# An antibody Fv against a helical face of a Streptomyces WXG100 protein

A glutamate lying on a helix, one turn from an arginine and one turn from another glutamate, marked the charged centre of this site. The target was a WXG100 family type VII secretion target from Streptomyces, possibly one domain of it. All structures and binding outcomes here were predicted by computation, and none was measured experimentally.

Target sequence: MARRQREQADIEGMKASLLRLENVLGRTRQVTTSMRDQANTLGADWTGAAAGDFNAALNAWLDDCATVERQLEIVTERLRKSTGEHARALTGTGDGAGGPTEGKRTG

Starting antibody: VH: EVQLVESGGGLVKPGGSLKLSCAASGFTFSEYAMSWVRQSPEKRLEWVAEVRSDGSRTYYPDTLTGRFTISRDNAKNTLYLEMTSLRSEDTAMYYCASTAPDTDYWGQGTLVTVSA VL: DIVMTQSPSSLAVSVGEKVTMSCRSSQSLQDLFSPGYNLAWFQQKPGQSPKMLIYWASTRYSGVPDRFTGSGSGTDFTLTISSVQAEDLAVYYCKQFFRLITFGGGTKLEIK

A model of the two together, with the target as the first chain:
């Protein structure tokens, strides 16, 4: 049916968007992890008042990056949940919001 | 009907270890990020751990890093919290809860008492 | 950590009175990807688990009576109960989810 074909296309679009978000999240984590490791190495080798000020600023910046990463993950998790709900609705495995445990809608 | 049922609480001596479990049903567990939240005898609520829906990432408050480990088994619909080096201030009711901002699933809690 | 401060710590009112309680965060809770705020309000009745009343600072959770209203922005948030009922006896907590998760210390509501 045309409606079912549109909904399947929407599900595949949601899955593609999910993969893109996961890729962005993974790359962001690689960068923040690498920078925190470099910050730790720098802190071990460099001392004094200027080093203290720089280390404080760098750690504040890394905390901000972690906040961005965290909120992007929340978006990604919401998309994953929505995608699963739409996919289950298309296959007729449930008819309620919130994930009821009722069986299949089969004739 | 959504249900979260915690177990594994009990009395333990300081320095001891304990592993909590949370059995989930009535929803697609693998699609939900999950947390442990504890409530002290003074009724203060404290979030103590979170795990992504697929188990790939965990989060902890800075004050608890290194002593608690959250994990999940999506095949068994079960969330876990492994606690080590327990202290008297860890005495609390431990709740299993959903994490998403628009979702409000909570268990009944399991009591952990850390006492000599 | 983002510190969440609630006031008052307790209050007592009669049925039918309006109640206002405050939650202040140590930094802005403005969501990075939407115009909303990363703040929720919870009600915990004696012997029960917490229950969500409000999320995104002002959106009522499903099934929550319309006498409960969340408002505020930035660092200052308010929960209002327009006409308190006997069943509203509870401790009320705010929660931020902007960076990790922290709860406020709670406001205990008693009915005279």

Numbering runs sequentially along each chain. H: and L: mark the antibody's heavy and light chains, and unprefixed residues, such as that central Glu73, belong to the target. Each variant was made from the running best and compared with it.

## CDR-H2 and its neighbouring loops

H:R52H was predicted to weaken binding severely. H:Arg52 had formed salt bridges with Glu22, Glu73 and Glu77, despite lying near Arg29 and Arg80. With histidine, no reliable pose emerged, perhaps because a shorter, mostly neutral side chain could not span those carboxylates. The starting design stayed.

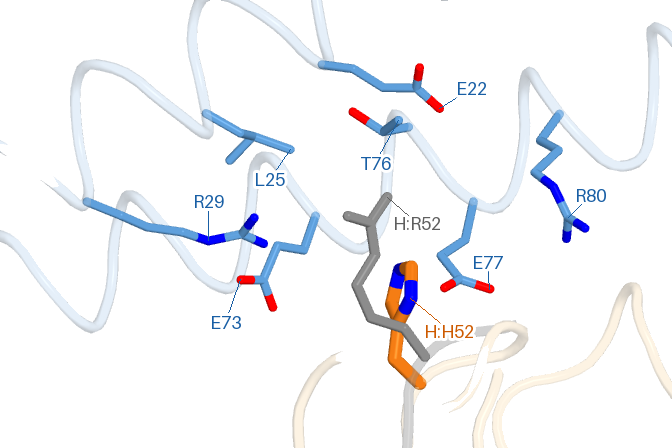
H:R52H near Glu22, Glu73 and Glu77, with the old side chain gray, the new one orange and target residues blue. The close-ups each come from a single predicted structure, whose polar contacts are dashed; a bond that most other predictions lack is treated as absent in the text.

H:Y59H was predicted to strengthen binding and became the running best. Tyrosine had hydrogen-bonded to Arg29 and Glu73. Histidine gave up the Arg29 bond, kept its bond and packing with Glu73, and also rested against Arg70. The pose shifted, bringing H:Arg52 against Glu77. The smaller polar ring may have let the loop settle more closely.

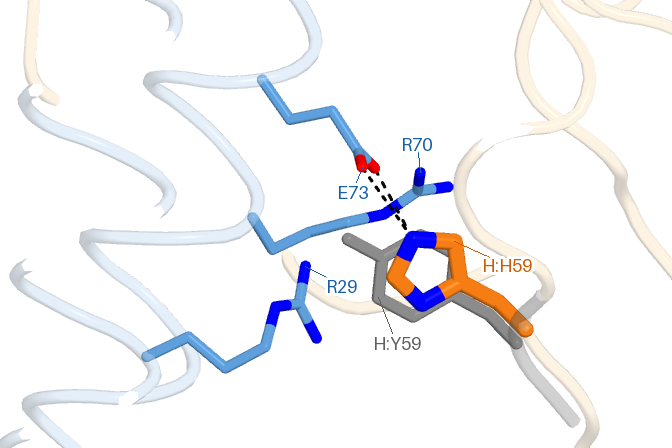
H:Y59H with Arg29, Arg70 and Glu73.

Together, H:Y32E, L:F98L and L:L100H were predicted to improve binding, and all three were carried forward. In CDR-H1, H:Tyr32 had only leaned on Lys81, whereas glutamate added a salt bridge. In CDR-L3, L:Leu98 kept the phenylalanine's contact with Thr67 but lost those with Gln71, and L:His100 grazed Arg70 as leucine had. Elsewhere, the H:Asp102–Lys81 and H:Arg52–Glu73 salt bridges and the H:Thr28–Arg88 hydrogen bond disappeared. The new charge pair plausibly helped, but no mutation was tested alone.

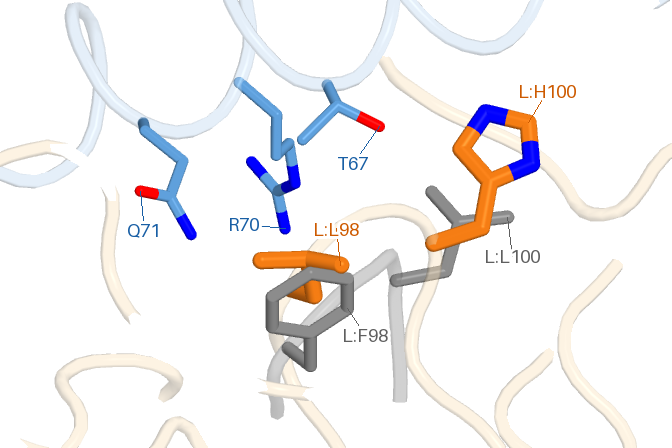
L:F98L and L:L100H beside Thr67, Arg70 and Gln71.

H:R52K kept the positive charge, yet was predicted to impair binding and was dropped. In a shifted pose, lysine retained the Glu22 salt bridge but left Glu73 and merely packed against Glu77. Charge alone seemed insufficient, possibly because arginine's broad guanidinium group can reach several partners.

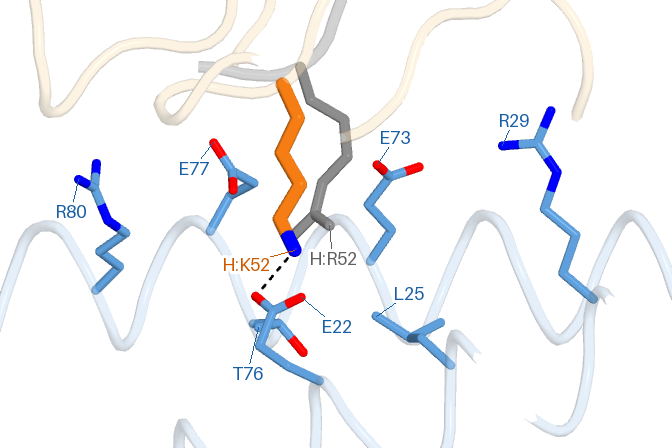
H:R52K among Glu22, Glu73, Glu77 and Arg80.

## The CDR-H1 edge and the third loops

Predicted binding was essentially unchanged by H:E31D, which was not kept. Aspartate preserved the glutamate's packing on Lys81 and salt bridge with Arg88, though it sat near the like-charged Glu85. Either acid appeared to serve at this end of the helix.

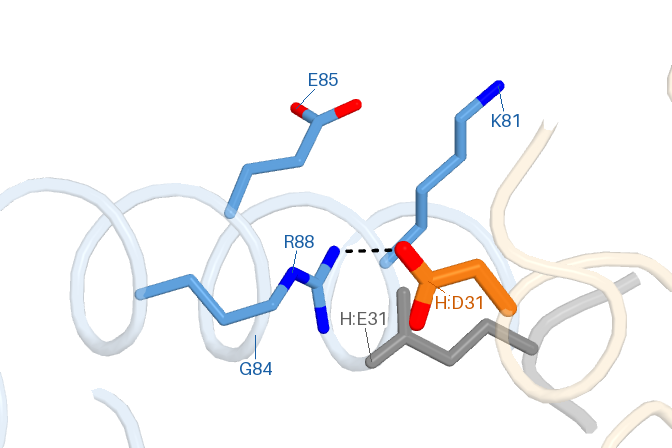
H:E31D with Lys81, Glu85 and Arg88.

The combination of H:P101D, L:D31P and L:F97V also left predicted binding about level. H:Pro101 in CDR-H3 had packed against Ile74, while aspartate found no stable partner. L:Pro31 lost the aspartate's faint contact with Gln71, and L:Val97 brushed Ile74, as phenylalanine had, along with Gln71. The pose moved, but these contacts seemed to contribute little. The running best stood.

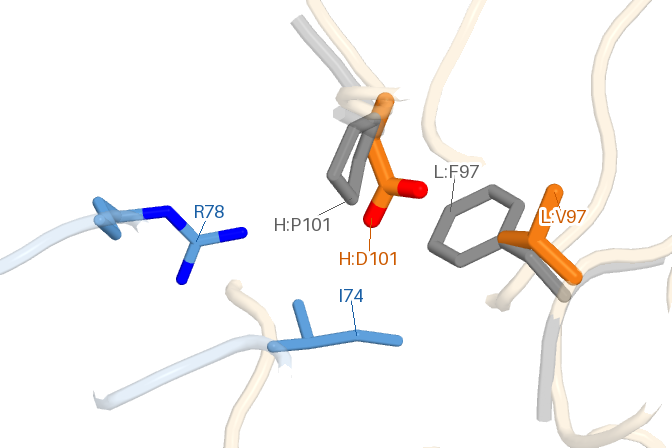
L:F97V and H:P101D near Ile74 and Arg78.

L:L98I made no appreciable difference to predicted binding and was set aside. The leucine's packing on Thr67 gave way to a backbone hydrogen bond with Gln71. Next door, L:Arg99 exchanged its Thr67 hydrogen bond for a backbone bond to Arg70. Gains and losses may have cancelled.

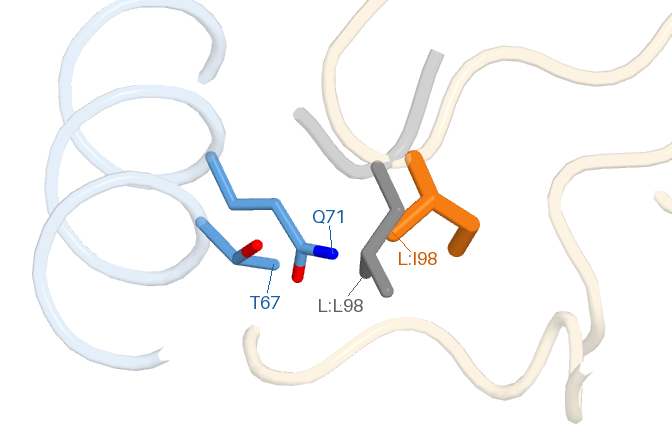
L:L98I beside Thr67 and Gln71.

## The acidic patch and the surface around it

H:R52E was predicted to impair binding drastically, and no dependable complex was modelled. It put a carboxylate where arginine had bridged Glu22 and Glu77, so repulsion was a likely cause. Arginine was retained.

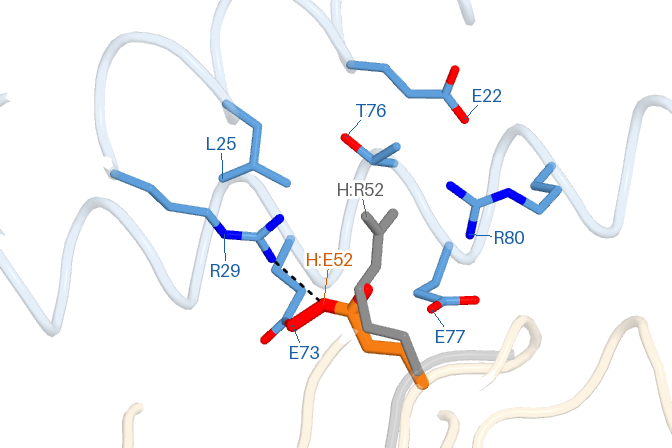
H:R52E facing Glu22, Glu73 and Glu77.

H:R52N, H:S53T and L:F33Y were jointly predicted to weaken binding greatly and were discarded. Previously, H:Arg52 had supplied its salt bridges, H:Ser53 had hydrogen-bonded to Glu77, and L:Phe33 in CDR-L1 had lain against Gln71, Leu72 and Val75. The variant had no trustworthy pose. Losing arginine could have been enough, judging by the single mutations, but the added methyl and hydroxyl groups might also have mattered.

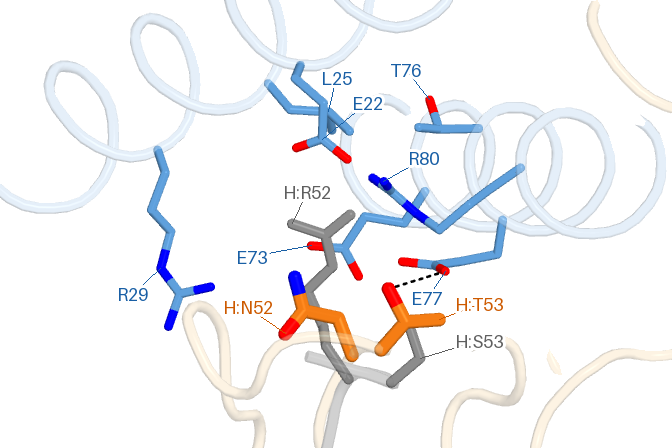
H:R52N and H:S53T near Glu22, Glu73, Glu77 and Arg80.

With H:A33S, L:N38L and L:R99K, predicted binding held steady, and the set was not adopted. H:Ser33 hydrogen-bonded to Glu77, which alanine had only grazed. L:Leu38 remained as marginal to Gln71 as asparagine had been. L:Arg99 had stretched across Asp63, Ala66, Thr67 and Arg70, with a hydrogen bond to Thr67, while lysine kept only the Thr67 packing. The serine's bond and a restored H:Arg52–Glu73 salt bridge may have offset that loss.

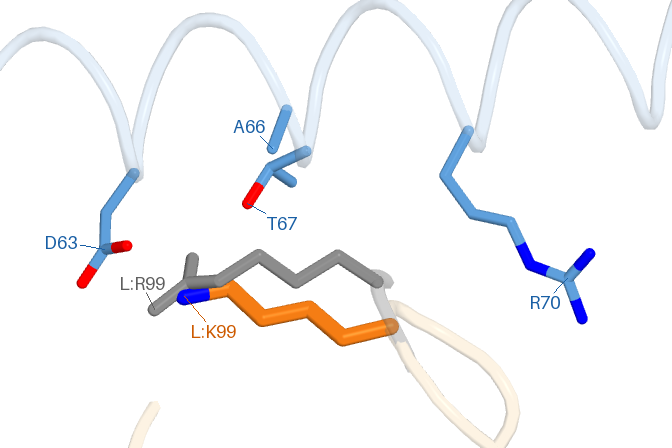
L:R99K with Asp63, Ala66, Thr67 and Arg70.

H:R52M was predicted to weaken binding, so the running best remained. Methionine packed against Glu73 and Glu77 but could not replace the salt bridges. H:Arg57 switched its own salt bridge from Glu69 to Glu73, apparently without making up the deficit. Taken with lysine, this suggested that neither length nor charge could stand in for arginine's full chemistry.

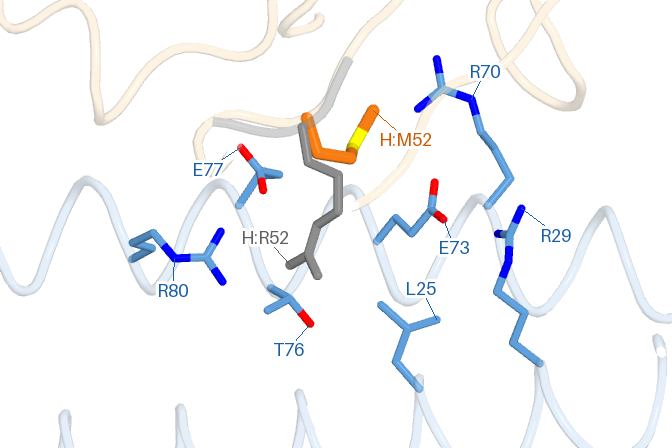
H:R52M among Arg70, Glu73, Glu77 and Arg80.

A steep loss of binding was predicted for H:E50P, and it was rejected. H:Glu50, at the base of CDR-H2, had paired with Arg70 while lying close to Glu73. No credible pose remained. Proline removed the charge and may also have distorted the strand, and this variant could not separate the two effects.

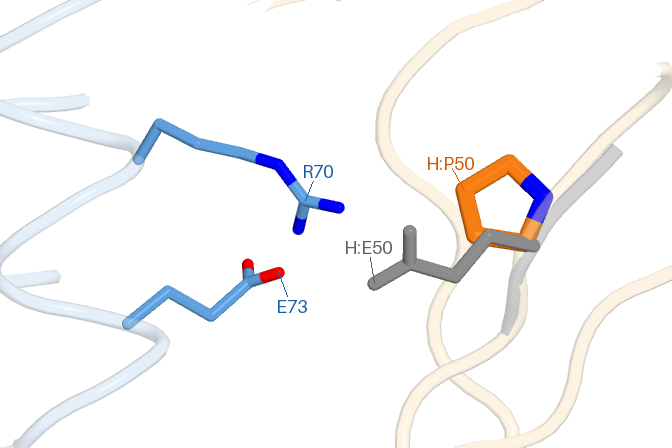
H:E50P, overlaid on the running best's pose, with Arg70 and Glu73.

## The light-chain contacts and the CDR-H2 tip

H:T103R, L:F33Y and L:R99E together were predicted to impair binding severely and were not kept. H:Thr103 had just reached Lys81, L:Phe33 had covered Leu72 and Val75, and L:Arg99 had packed near Asp63. The model could not place this variant with confidence. Arginine near Lys81, glutamate near Asp63 and a hydroxyl on a hydrophobic patch were all plausible liabilities. L:F33Y had now appeared twice in variants without a reliable pose, but never alone.

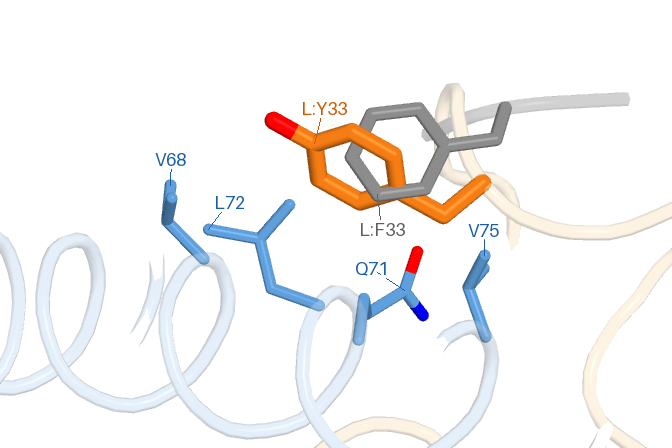
L:F33Y, overlaid on the running best's pose, with Val68, Gln71, Leu72 and Val75.

L:D31E was predicted to neither strengthen nor weaken binding noticeably. The longer acid packed against Gln71, which aspartate had scarcely reached, and L:Asn38 gained a hydrogen bond to the same residue. These added contacts brought no evident benefit, and aspartate stayed.

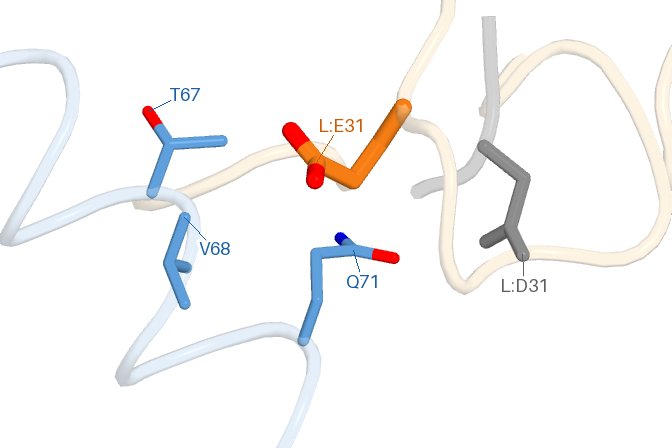
L:D31E near Thr67, Val68 and Gln71.

The pair H:D54W and H:R57S was predicted to strengthen binding and became the running best. H:Asp54 had bridged to Arg80 but sat near the like charges of Glu22 and Glu77. Tryptophan spread across Glu22, Glu73, Thr76, Glu77 and Arg80. H:Arg57 had paired with Glu69 while pressing against the positive Arg29, whereas serine hydrogen-bonded to Arg29 and Glu73. The pose shifted, and H:Arg52 lost its Glu22 salt bridge but kept the one to Glu77. Broader packing and relief of repulsion probably outweighed the lost charge pairs, though neither mutation could be credited separately.

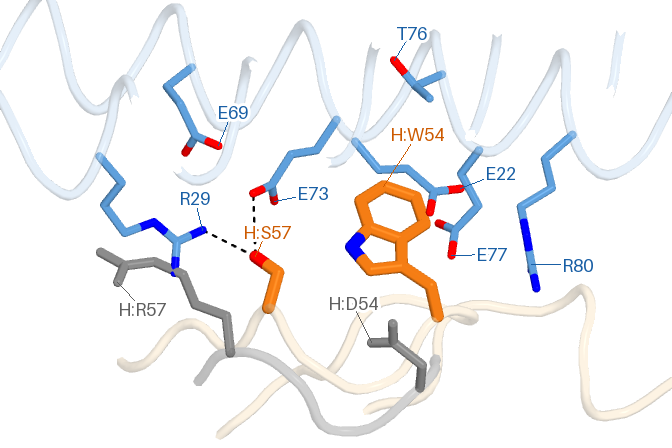
H:D54W and H:R57S with Glu22, Arg29, Glu73, Thr76, Glu77 and Arg80.

H:R52Y, H:D102L and L:S62L in combination were predicted to weaken binding sharply, leaving no reliable pose, and were dropped. H:Arg52 had been packing on Glu73 and pairing with Glu77. H:Asp102 had only skimmed Lys104, and L:Ser62 in CDR-L2 had no consistent target contact. The arginine replacement was therefore the likeliest cause, although it was not isolated.

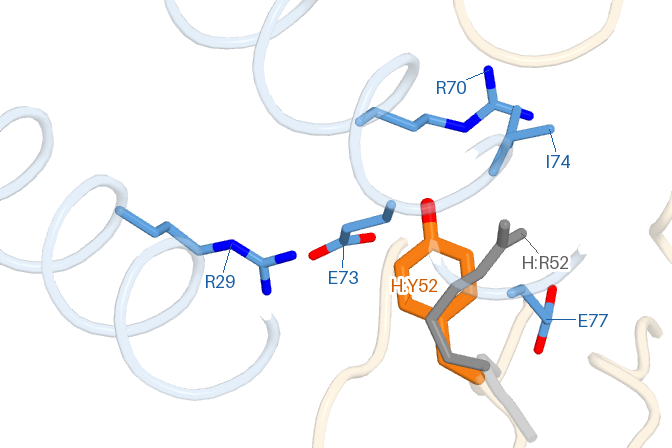
H:R52Y, overlaid on the running best's pose, with Arg70, Glu73 and Glu77.

## The whole interface

The best design overall carried H:Y32E, H:D54W, H:R57S, H:Y59H, L:F98L and L:L100H. It was predicted to bind far more strongly than the starting antibody, with moderate confidence in the modelled interface.

Final antibody: VH: EVQLVESGGGLVKPGGSLKLSCAASGFTFSEEAMSWVRQSPEKRLEWVAEVRSWGSSTHYPDTLTGRFTISRDNAKNTLYLEMTSLRSEDTAMYYCASTAPDTDYWGQGTLVTVSA VL: DIVMTQSPSSLAVSVGEKVTMSCRSSQSLQDLFSPGYNLAWFQQKPGQSPKMLIYWASTRYSGVPDRFTGSGSGTDFTLTISSVQAEDLAVYYCKQFLRHITFGGGTKLEIK

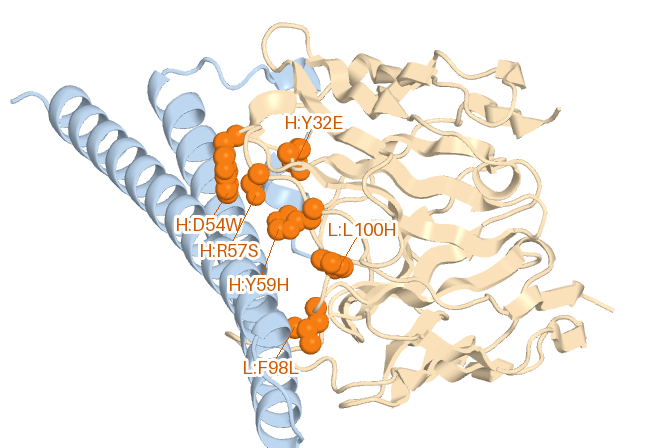
The final complex, with the target pale blue, the antibody pale orange and the side chains that differ from the start as orange spheres.

The predictions favored a CDR-H2 matched to the target's mixed charges. H:Arg52 lay on Glu73 and paired with Glu77, and every variant replacing it fared worse. Around it, they favored an acid at H:50 facing Arg70, a compact polar ring at H:59, and a large aromatic at H:54 together with a small hydrogen-bonding residue at H:57. H:Ser53 added hydrogen bonds to Glu77 and Arg80.

Toward the ends of the site, the favored design placed acids at H:31 and H:32 against Arg88 and Lys81, and hydrophobic L:Leu32 and L:Phe33 over Val68, Leu72 and Val75. CDR-L3 met Arg70 and Gln71 largely through its backbone and tolerated several side-chain changes. The predictions argued against replacing H:Arg52, even with lysine, and against proline at H:50. More tentatively, they disfavored tyrosine at L:33 and charges set beside like charges on the target, even where the residue also made a salt bridge.